A surface that mixes acidic side chains, aromatic rings and exposed backbone poses a chemical problem: a binder must cover the nonpolar parts while replacing the hydrogen bonds that the polar parts make with water. The surface here belonged to an ImmA/IrrE family metallo-endopeptidase from an Aerophobetes bacterium, and the binder was a nanobody. All structures and effects on binding were computed with a model, and none was measured.

Target sequence: MNLKDLDAILKKVTSRFRIVYIDFNCPEFAPYRKRKIGGIVRFDERAIYFHRGLSEKEEKLTWLHEILSIYYYEEGILRHDDEIEKEARKLYDQLEVRSILKKYIDNLT

Starting nanobody: QVQLVESGGGVVQPGRSLRLSCAASGSTSSVFIMGWYRQAPGKQRELVASINVGSGNANYADSVKGRFTISRDNSKNTMYLQMNSLKPEDTAVYYCYAAGFRDPGVLRPGFDLYWGQGTQVTVSS

This is the structural model for those sequences.
């Protein structure tokens, strides 16, 4: 995946899904927190939940993971979670990717 | 559990067509993607086509684009692969597969995969 594709995917996903930050220690999200999952896509709600306690690096990696997951899901492409995580980490290593993510994250205010 | 049964394979001459079917039964409400892999003798299993059950968006391997079409009949829980302009290199065992949400409506933490037993397609003169 290249930078042009990433920005387009971010735009598409963020226009169609609500972004919600919540403390995953609450009862509904606690099972995910125990498994060290910092992001959840709920398609029935058209929402992406992020754990409010993520570090800056964890937050960006989680954004990449969830955005890629939604992209592949909607395109009808299967990707295993560890494949997506590997792709997310490769993208994160690029300064331009981190800058694009910061733009979208900061725009949530 | 989801059970998948393929049908429609056979022996055909180059340039001809076949239509594969994959009937899904069991806990099919959790299924969000269905598709086809194929494996030729001595080769790795490769993705042929896949379809998002809800949106109908489909994806194809480059080697089959323009020749193969994946589709689904929601009323019958059946997926189809229309294979036109068949070539000898399309000879393989074709496996249908399905991915079902592990948590209802939630993509992470994962999905379960279900596989059919495979159906042979042989393209030879």
């Amino acid at each position: 995946m290249n930078l042009k594709d990433l920005d387009a995917i971010l735009k598409k996903v963020t226009s169609r899904f609500r972004i919600v930050y919540i403390d995953f220690n609450c009862p509904e999200f606690a099972p995910y927190r125990k498994r060290k999952i910092g992001g959840i896509v709920r398609f029935d709600e058209r929402a992406i939940y992020f754990h409010r306690g993520l570090s800056e690096k964890e937050e960006k990696l989680t954004w990449l993971h969830e955005i890629l997951s939604i992209y592949y899901y909607e395109e009808g492409i299967l990707r295993h979670d560890d494949e997506i995580e590997k792709e997310a980490r490769k993208l994160y290593d690029q300064l331009e990717v981190r800058s694009i993510l910061k733009k979208y994250i900061d725009n949530l205010t | 559990q989801v059970q998948l049964v393929e049908s429609g394979g056979g022996v055909v001459q180059p340039g001809r067509s076949l239509r594969l079917s994959c009937a899904a039964s069991g806990s099919t409400s959790s299924v969000f993607i269905m598709g086809w892999y194929r494996q030729a003798p001595g080769k790795q299993r490769e993705l042929v086509a896949s379809i998002n059950v809800g949106s109908g968006n489909a994806n194809y391997a480059d080697s089959v684009k323009g020749r193969f079409t994946i589709s689904r009949d929601n009323s019958k829980n059946t997926m189809y692969l229309q294979m036109n302009s068949l070539k000898p290199e399309d000879t393989a065992v074709y496996y249908c597969y399905a991915a079902g949400f592990r948590d209802p409506g939630v993509l992470r933490p994962g999905f379960d995969l279900y596989w059919g037993q495979g159906t042979q397609v042989t393209v030879s003169s």

Residues are numbered sequentially along each chain, without an antibody numbering scheme. At the start, the binder's CDR1 rested on the target's Tyr73, Gly76 and Leu78, while CDR2 hydrogen-bonded to the backbone of Tyr73, Glu74 and Gly76. CDR3 spanned a wider area, including the target's Phe43, Glu66, His80 and Asp81. Each trial was made on the working design, the best so far, and compared with it.

In trial 1, I51L with N52L in CDR2 was expected to weaken binding greatly. The binder's Ile51 had only grazed the target's Gly76, whereas Asn52 had hydrogen-bonded to the backbone of Tyr73. A leucine side chain cannot make that bond, a plausible cost, but the variant could not be placed reliably on the target, so its new contacts were unknown.

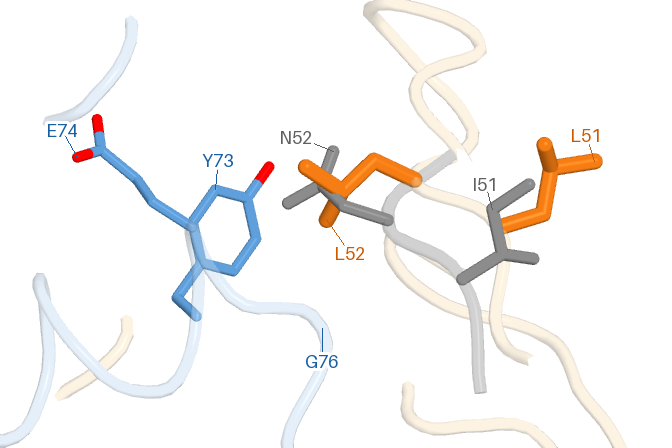
N52L and I51L near the target's Tyr73, Glu74 and Gly76, with old side chains gray, new ones orange and target residues blue. These views use one predicted model apiece and draw its polar contacts as dashes; the discussion ignores those that don't recur across predictions.

Incorporating G105V and L113F into CDR3 in trial 2 was predicted to reduce affinity. Gly105 had shared a backbone hydrogen bond with the target's Phe43, and Leu113 had lain at the edge of Leu78 and His80. Both substitutions added bulk, but without a dependable model of the complex, neither could be blamed.

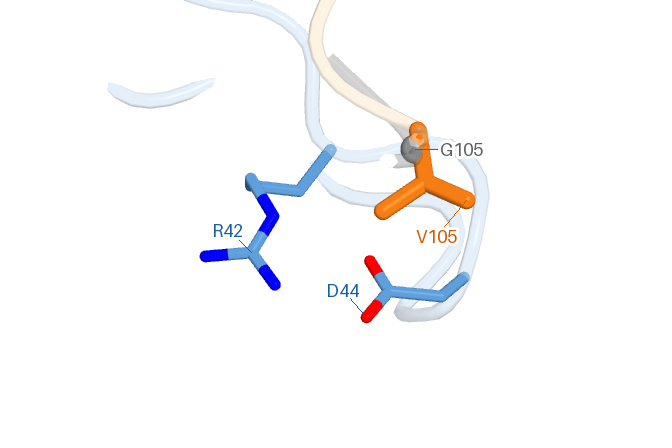
G105V beside the target's Arg42 and Asp44.

Predicted affinity following N57M in trial 3 turned out lower. In CDR2, Asn57 had hydrogen-bonded to the backbone of the target's Glu74 and packed against Glu75. Methionine lacks the amide, which suggested that a polar group mattered here, although the new binding geometry was uncertain.

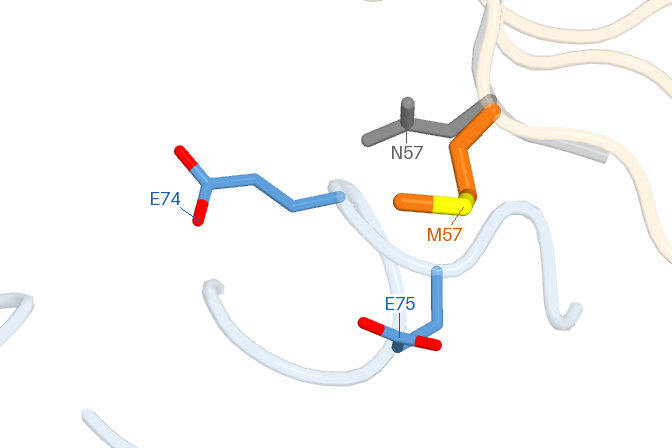
N57M beside the target's Glu74 and Glu75.

In trial 4, A99D with V106W in CDR3 was expected to weaken binding sharply. Ala99 had packed on the target's Leu78, and Val106 had lightly touched Tyr32 and the strand from Ile40 to Arg42. A carboxylate against leucine or a large indole against the strand could each have been costly, but no trustworthy structure emerged to distinguish them.

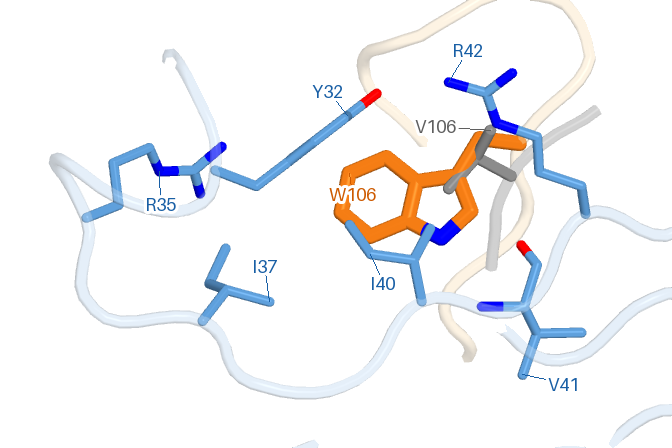
V106W among the target's Tyr32, Arg35, Ile37, Ile40, Val41 and Arg42.

Introducing S55R in CDR2 and G105L in CDR3 in trial 5 reduced the modelled affinity. Ser55 had brushed the target's Glu74, and Gly105 had supplied the backbone bond to Phe43. An arginine might have paired with the glutamate, but the complex was too uncertain to show whether it did.

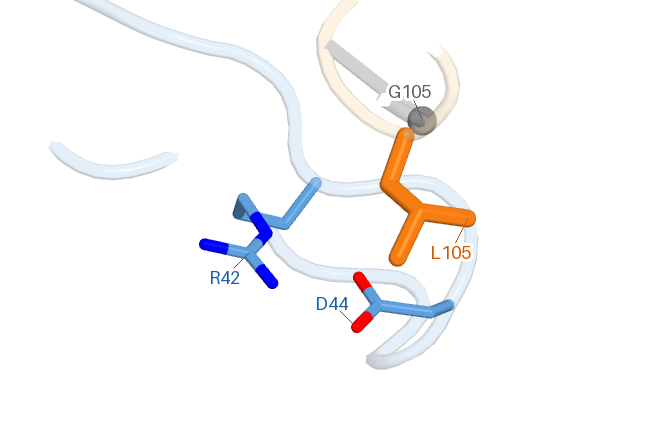
G105L near the target's Arg42 and Asp44.

Predicted affinity following G54E and S55T in trial 6 was much higher. Gly54 in CDR2 had made no lasting contact, whereas Glu54 formed a salt bridge with the target's Arg46 and a hydrogen bond to Tyr73. Thr55 turned serine's glancing contact with Glu74 into a hydrogen bond to its backbone. The loop had apparently found unused polar partners, though the two contributions could not be separated. Both substitutions entered the working design.

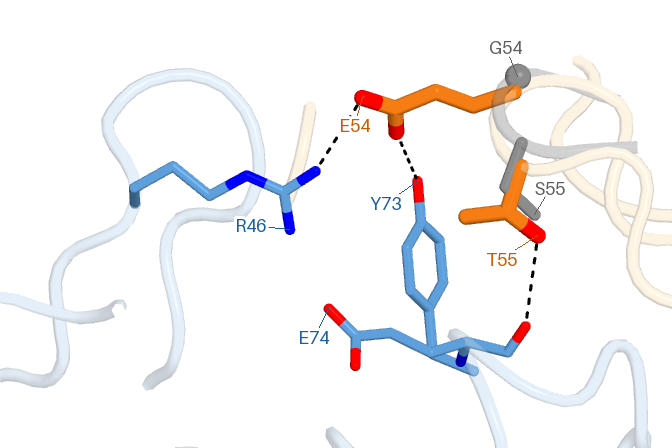
G54E and S55T with the target's Arg46, Tyr73 and Glu74.

In trial 7, N52S was expected to weaken binding. Serine kept asparagine's hydrogen bond to the backbone of the target's Tyr73, and the binder's Thr55 gained packing on Glu74. However, Ala99 lost its packing on the target's Leu78, and Val106 its packing on Arg42. Asparagine's particular length and shape may have helped seat the whole binder, which keeping the bond alone did not ensure.

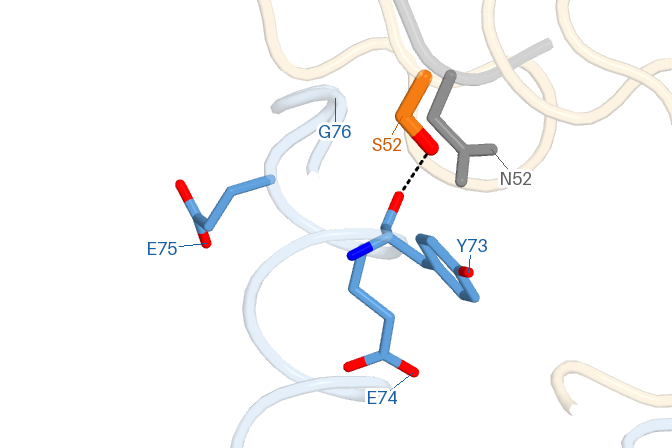
N52S beside the target's Tyr73, Glu74, Glu75 and Gly76.

Incorporating L113R into CDR3 in trial 8 was predicted to cut affinity substantially. Leucine had only skimmed the target's Leu78 and His80, while arginine made a hydrogen bond to His80. The contacts did not explain the loss, though a larger, charged side chain may have been hard to accommodate beside Leu78.

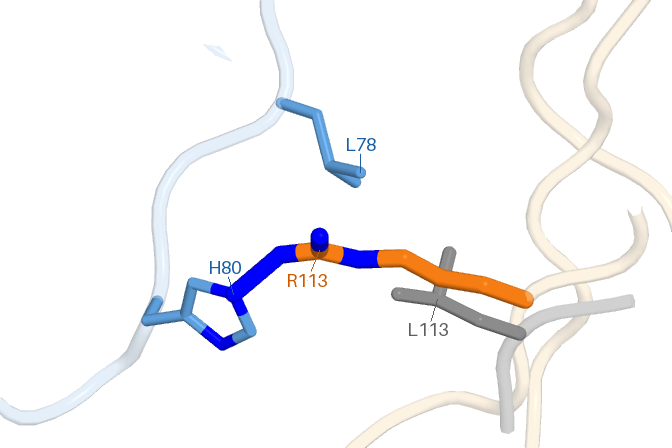
L113R near the target's Leu78 and His80.

Modelled affinity following Y97T and G105L in CDR3 in trial 9 came out far lower. Thr97 lost tyrosine's faint contact with the target's Leu78. Leu105 packed on Asp44 but lacked glycine's backbone bond to Phe43. The binder's Asp103 also lost its hydrogen bond to the target's Tyr32, and Ile33 and Val106 lost packing on Ile77 and Arg42, respectively. One new contact apparently could not offset this wider loosening.

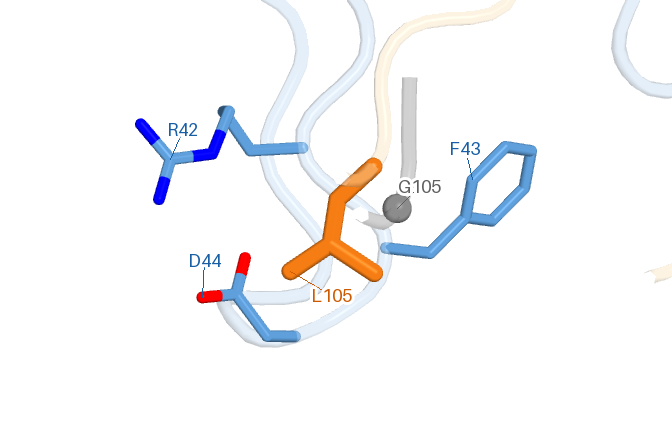
G105L beside the target's Arg42, Phe43 and Asp44.

In trial 10, V106R with L107Y in CDR3 was expected to weaken binding. Arg106 kept valine's packing on the target's Arg42 and added a hydrogen bond to Tyr32, but brought two positive charges close together. Tyr107 retained leucine's contact with Phe43, packed on Ser69 and Ile84, and hydrogen-bonded to the backbone of Arg79. Repulsion may have outweighed these gains, though neither substitution was tested alone.

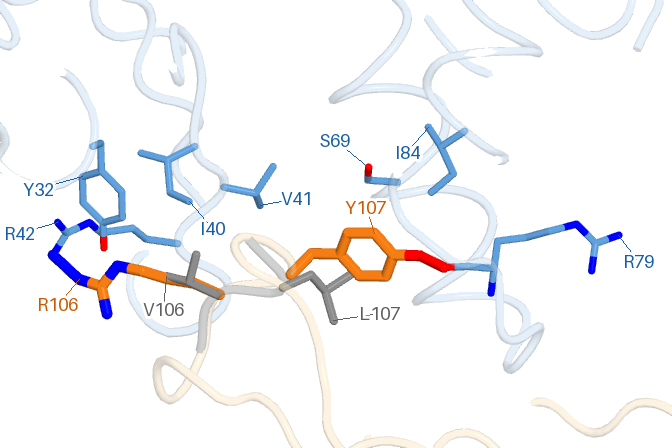
L107Y and V106R among the target's Tyr32, Arg42, Ser69, Arg79 and Ile84.

Introducing T55L into CDR2 in trial 11 was predicted to boost affinity. Leucine gave up threonine's hydrogen bond to the backbone of the target's Glu74 and packed against that residue instead. The binder's Asn59 also lost a bond to the backbone of Glu75. Glutamate has nonpolar methylene groups beneath its charge, and covering them may have been worth more than the lost bonds. Leu55 joined the working design.

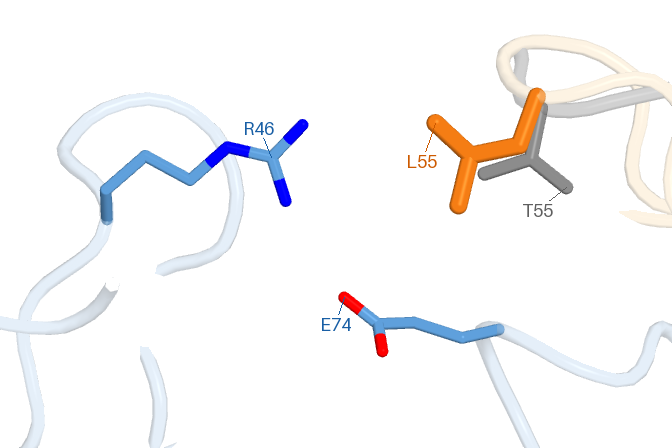
T55L near the target's Arg46 and Glu74.

Predicted affinity following F32I in CDR1 and R108I in CDR3 in trial 12 was far lower. Arg108 had formed salt bridges with the target's Glu66 and Asp81, hydrogen-bonded to His65 and the backbone of Gly39, and packed on Ile37. Ile108 merely packed on Ile40, leaving the acids without their partner. The binder's Ile32 kept phenylalanine's contact with Tyr73 but lost Leu78, as did Ile33 and Ala99. Leu107 gained contacts with the target's Val41 and Ser69, apparently too little to compensate.

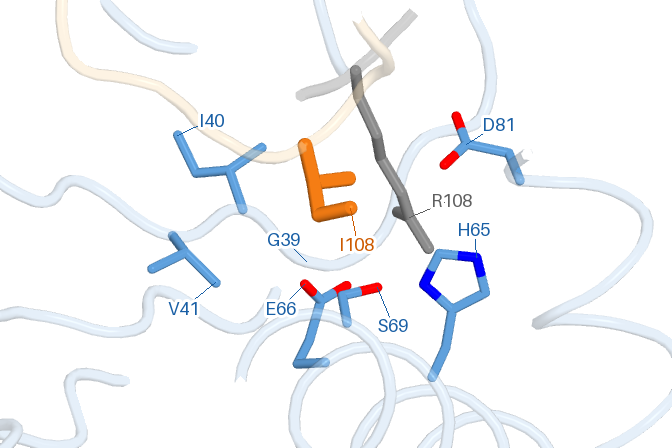
R108I among the target's Ile40, His65, Glu66 and Asp81.

In trial 13, G105L with F111I in CDR3 was expected to weaken binding markedly. Leu105 again packed on the target's Asp44 without the backbone bond to Phe43, and the bond from Asp103 to Tyr32 again disappeared. Phe111 had covered the target's Leu78, Arg79 and His80, whereas Ile111 reached only Leu78. The binder's Phe32 and Ala99 also came off Leu78, suggesting a looser fit despite extra packing by Leu107.

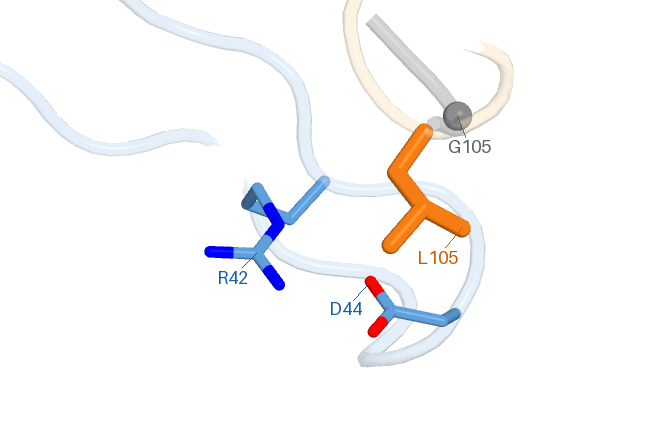
G105L next to the target's Arg42 and Asp44.

Incorporating N52M and E54K into CDR2 in trial 14 greatly reduced the computed affinity. The pair removed the amide that had bonded to the backbone of the target's Tyr73 and the carboxylate that had engaged Arg46 and Tyr73. Lysine could have repelled Arg46, but this remained conjecture because the binder found no convincing position.

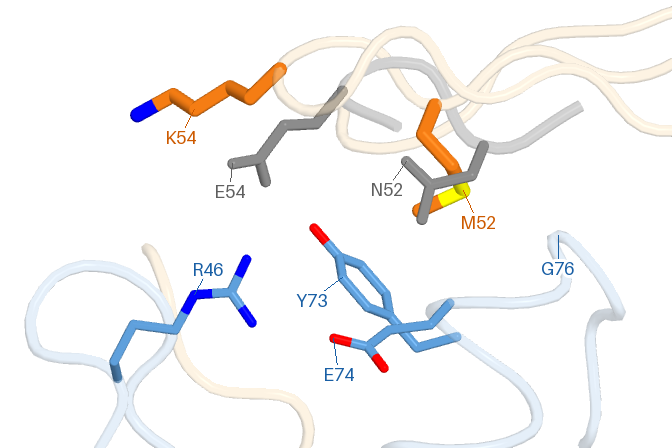
N52M and E54K near the target's Arg46, Tyr73, Glu74 and Gly76.

Predicted affinity following G105Y and F111H in CDR3 in trial 15 turned out higher. Tyr105 packed on the target's Asp44 while preserving glycine's backbone bond to Phe43, a combination not seen with leucine. His111 kept a ring against Leu78 and His80, although it lost phenylalanine's contact with Arg79, and the binder's Val106 came off Arg42. Adding packing without sacrificing the backbone bond may have helped, but the credit belonged to the pair, and both entered the working design.

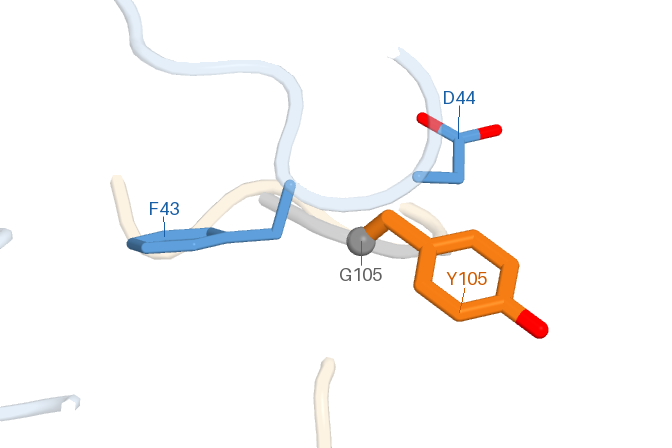
G105Y beside the target's Phe43 and Asp44.

In trial 16, D103L with R108H in CDR3 was expected to weaken binding severely. Leu103 replaced a hydrogen bond to the target's Tyr32 with packing. His108 hydrogen-bonded to His65, Glu66 and Asp81, but lost arginine's salt bridges and its reach to Ile37 and Gly39. The binder's Phe32 and Ala99 also lost Leu78. Histidine, shorter and usually neutral, was probably a poor substitute among these acids, though Leu103 may have shared the cost.

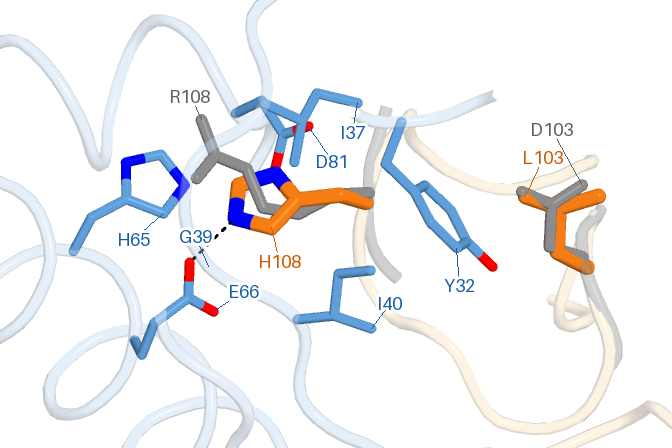
R108H and D103L with the target's Tyr32, His65, Glu66 and Asp81.

Introducing N57G in CDR2 and R108G in CDR3 in trial 17 was predicted to lower affinity greatly. Gly57 lost asparagine's bond to the backbone of the target's Glu74 and its packing on Glu75. Of arginine's network, Gly108 retained only a slight touch on Asp81. The binder's Glu54, Val106 and Pro109 also lost contacts, suggesting that removing the two side chains had unsettled their neighbours.

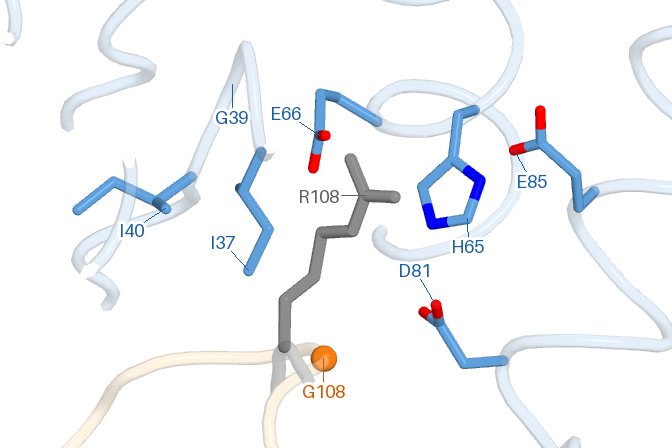
R108G among the target's Ile37, Gly39, His65, Glu66 and Asp81.

Modelled affinity following E54G and L55S in trial 18 was much lower. These substitutions restored the starting CDR2, removing the side chains that had hydrogen-bonded to the target's Tyr73 and packed on Glu74. The resulting complex was not reliably defined, but the outcome agreed with the earlier gains at these positions.

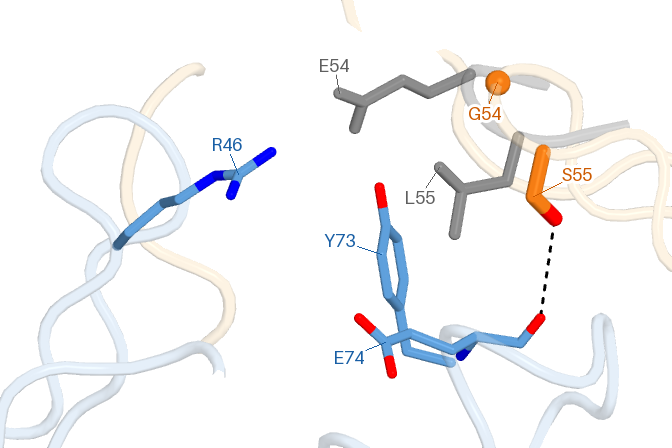
L55S and E54G near the target's Arg46, Tyr73 and Glu74.

The best design overall came from trial 15 and differed from the start by G54E, S55L, G105Y and F111H. It was predicted to bind far better than the starting nanobody, with a confidently modelled interface.

Final nanobody: QVQLVESGGGVVQPGRSLRLSCAASGSTSSVFIMGWYRQAPGKQRELVASINVELGNANYADSVKGRFTISRDNSKNTMYLQMNSLKPEDTAVYYCYAAGFRDPYVLRPGHDLYWGQGTQVTVSS

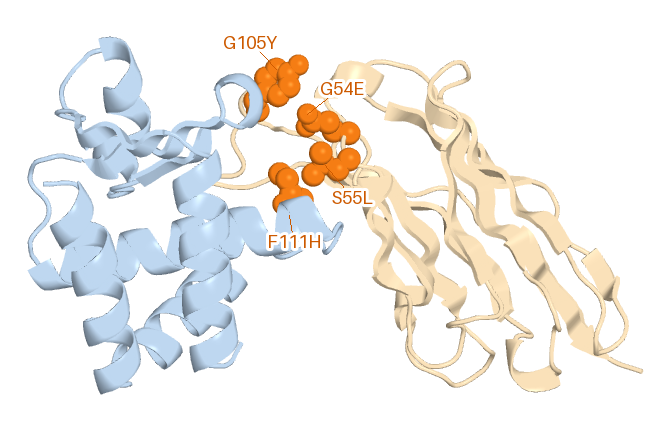
The whole final complex, with the target pale blue, the binder pale orange and the side chains that differ from the start as orange spheres.

In CDR2, the predictions favored asparagines at 52 and 57 to bond with the backbone of the target's Tyr73 and Glu74, together with glutamate at 54 and leucine at 55. Glu54 still bonded to Tyr73 in the final model, although its salt bridge with Arg46 had not persisted. In CDR3, they favored a long, positive arginine at 108 for the target's Glu66 and Asp81, and tyrosine at 105 paired with histidine at 111, with the backbone bond to Phe43 intact. The target's Leu78 was best kept covered by the binder's Phe32, Ile33, Ala99, His111 and Leu113.

Single substitutions argued against serine at 52, methionine at 57 and arginine at 113. Paired substitutions, which gave less certain evidence, argued against replacing Arg108, putting valine or leucine at 105, adding a charge at 99, and placing positive side chains near the target's Arg42 or Arg46. Overall, the predictions favored adding contacts at the edges of this site while preserving its backbone bonds, its nonpolar packing and the charge pairing around the binder's Arg108.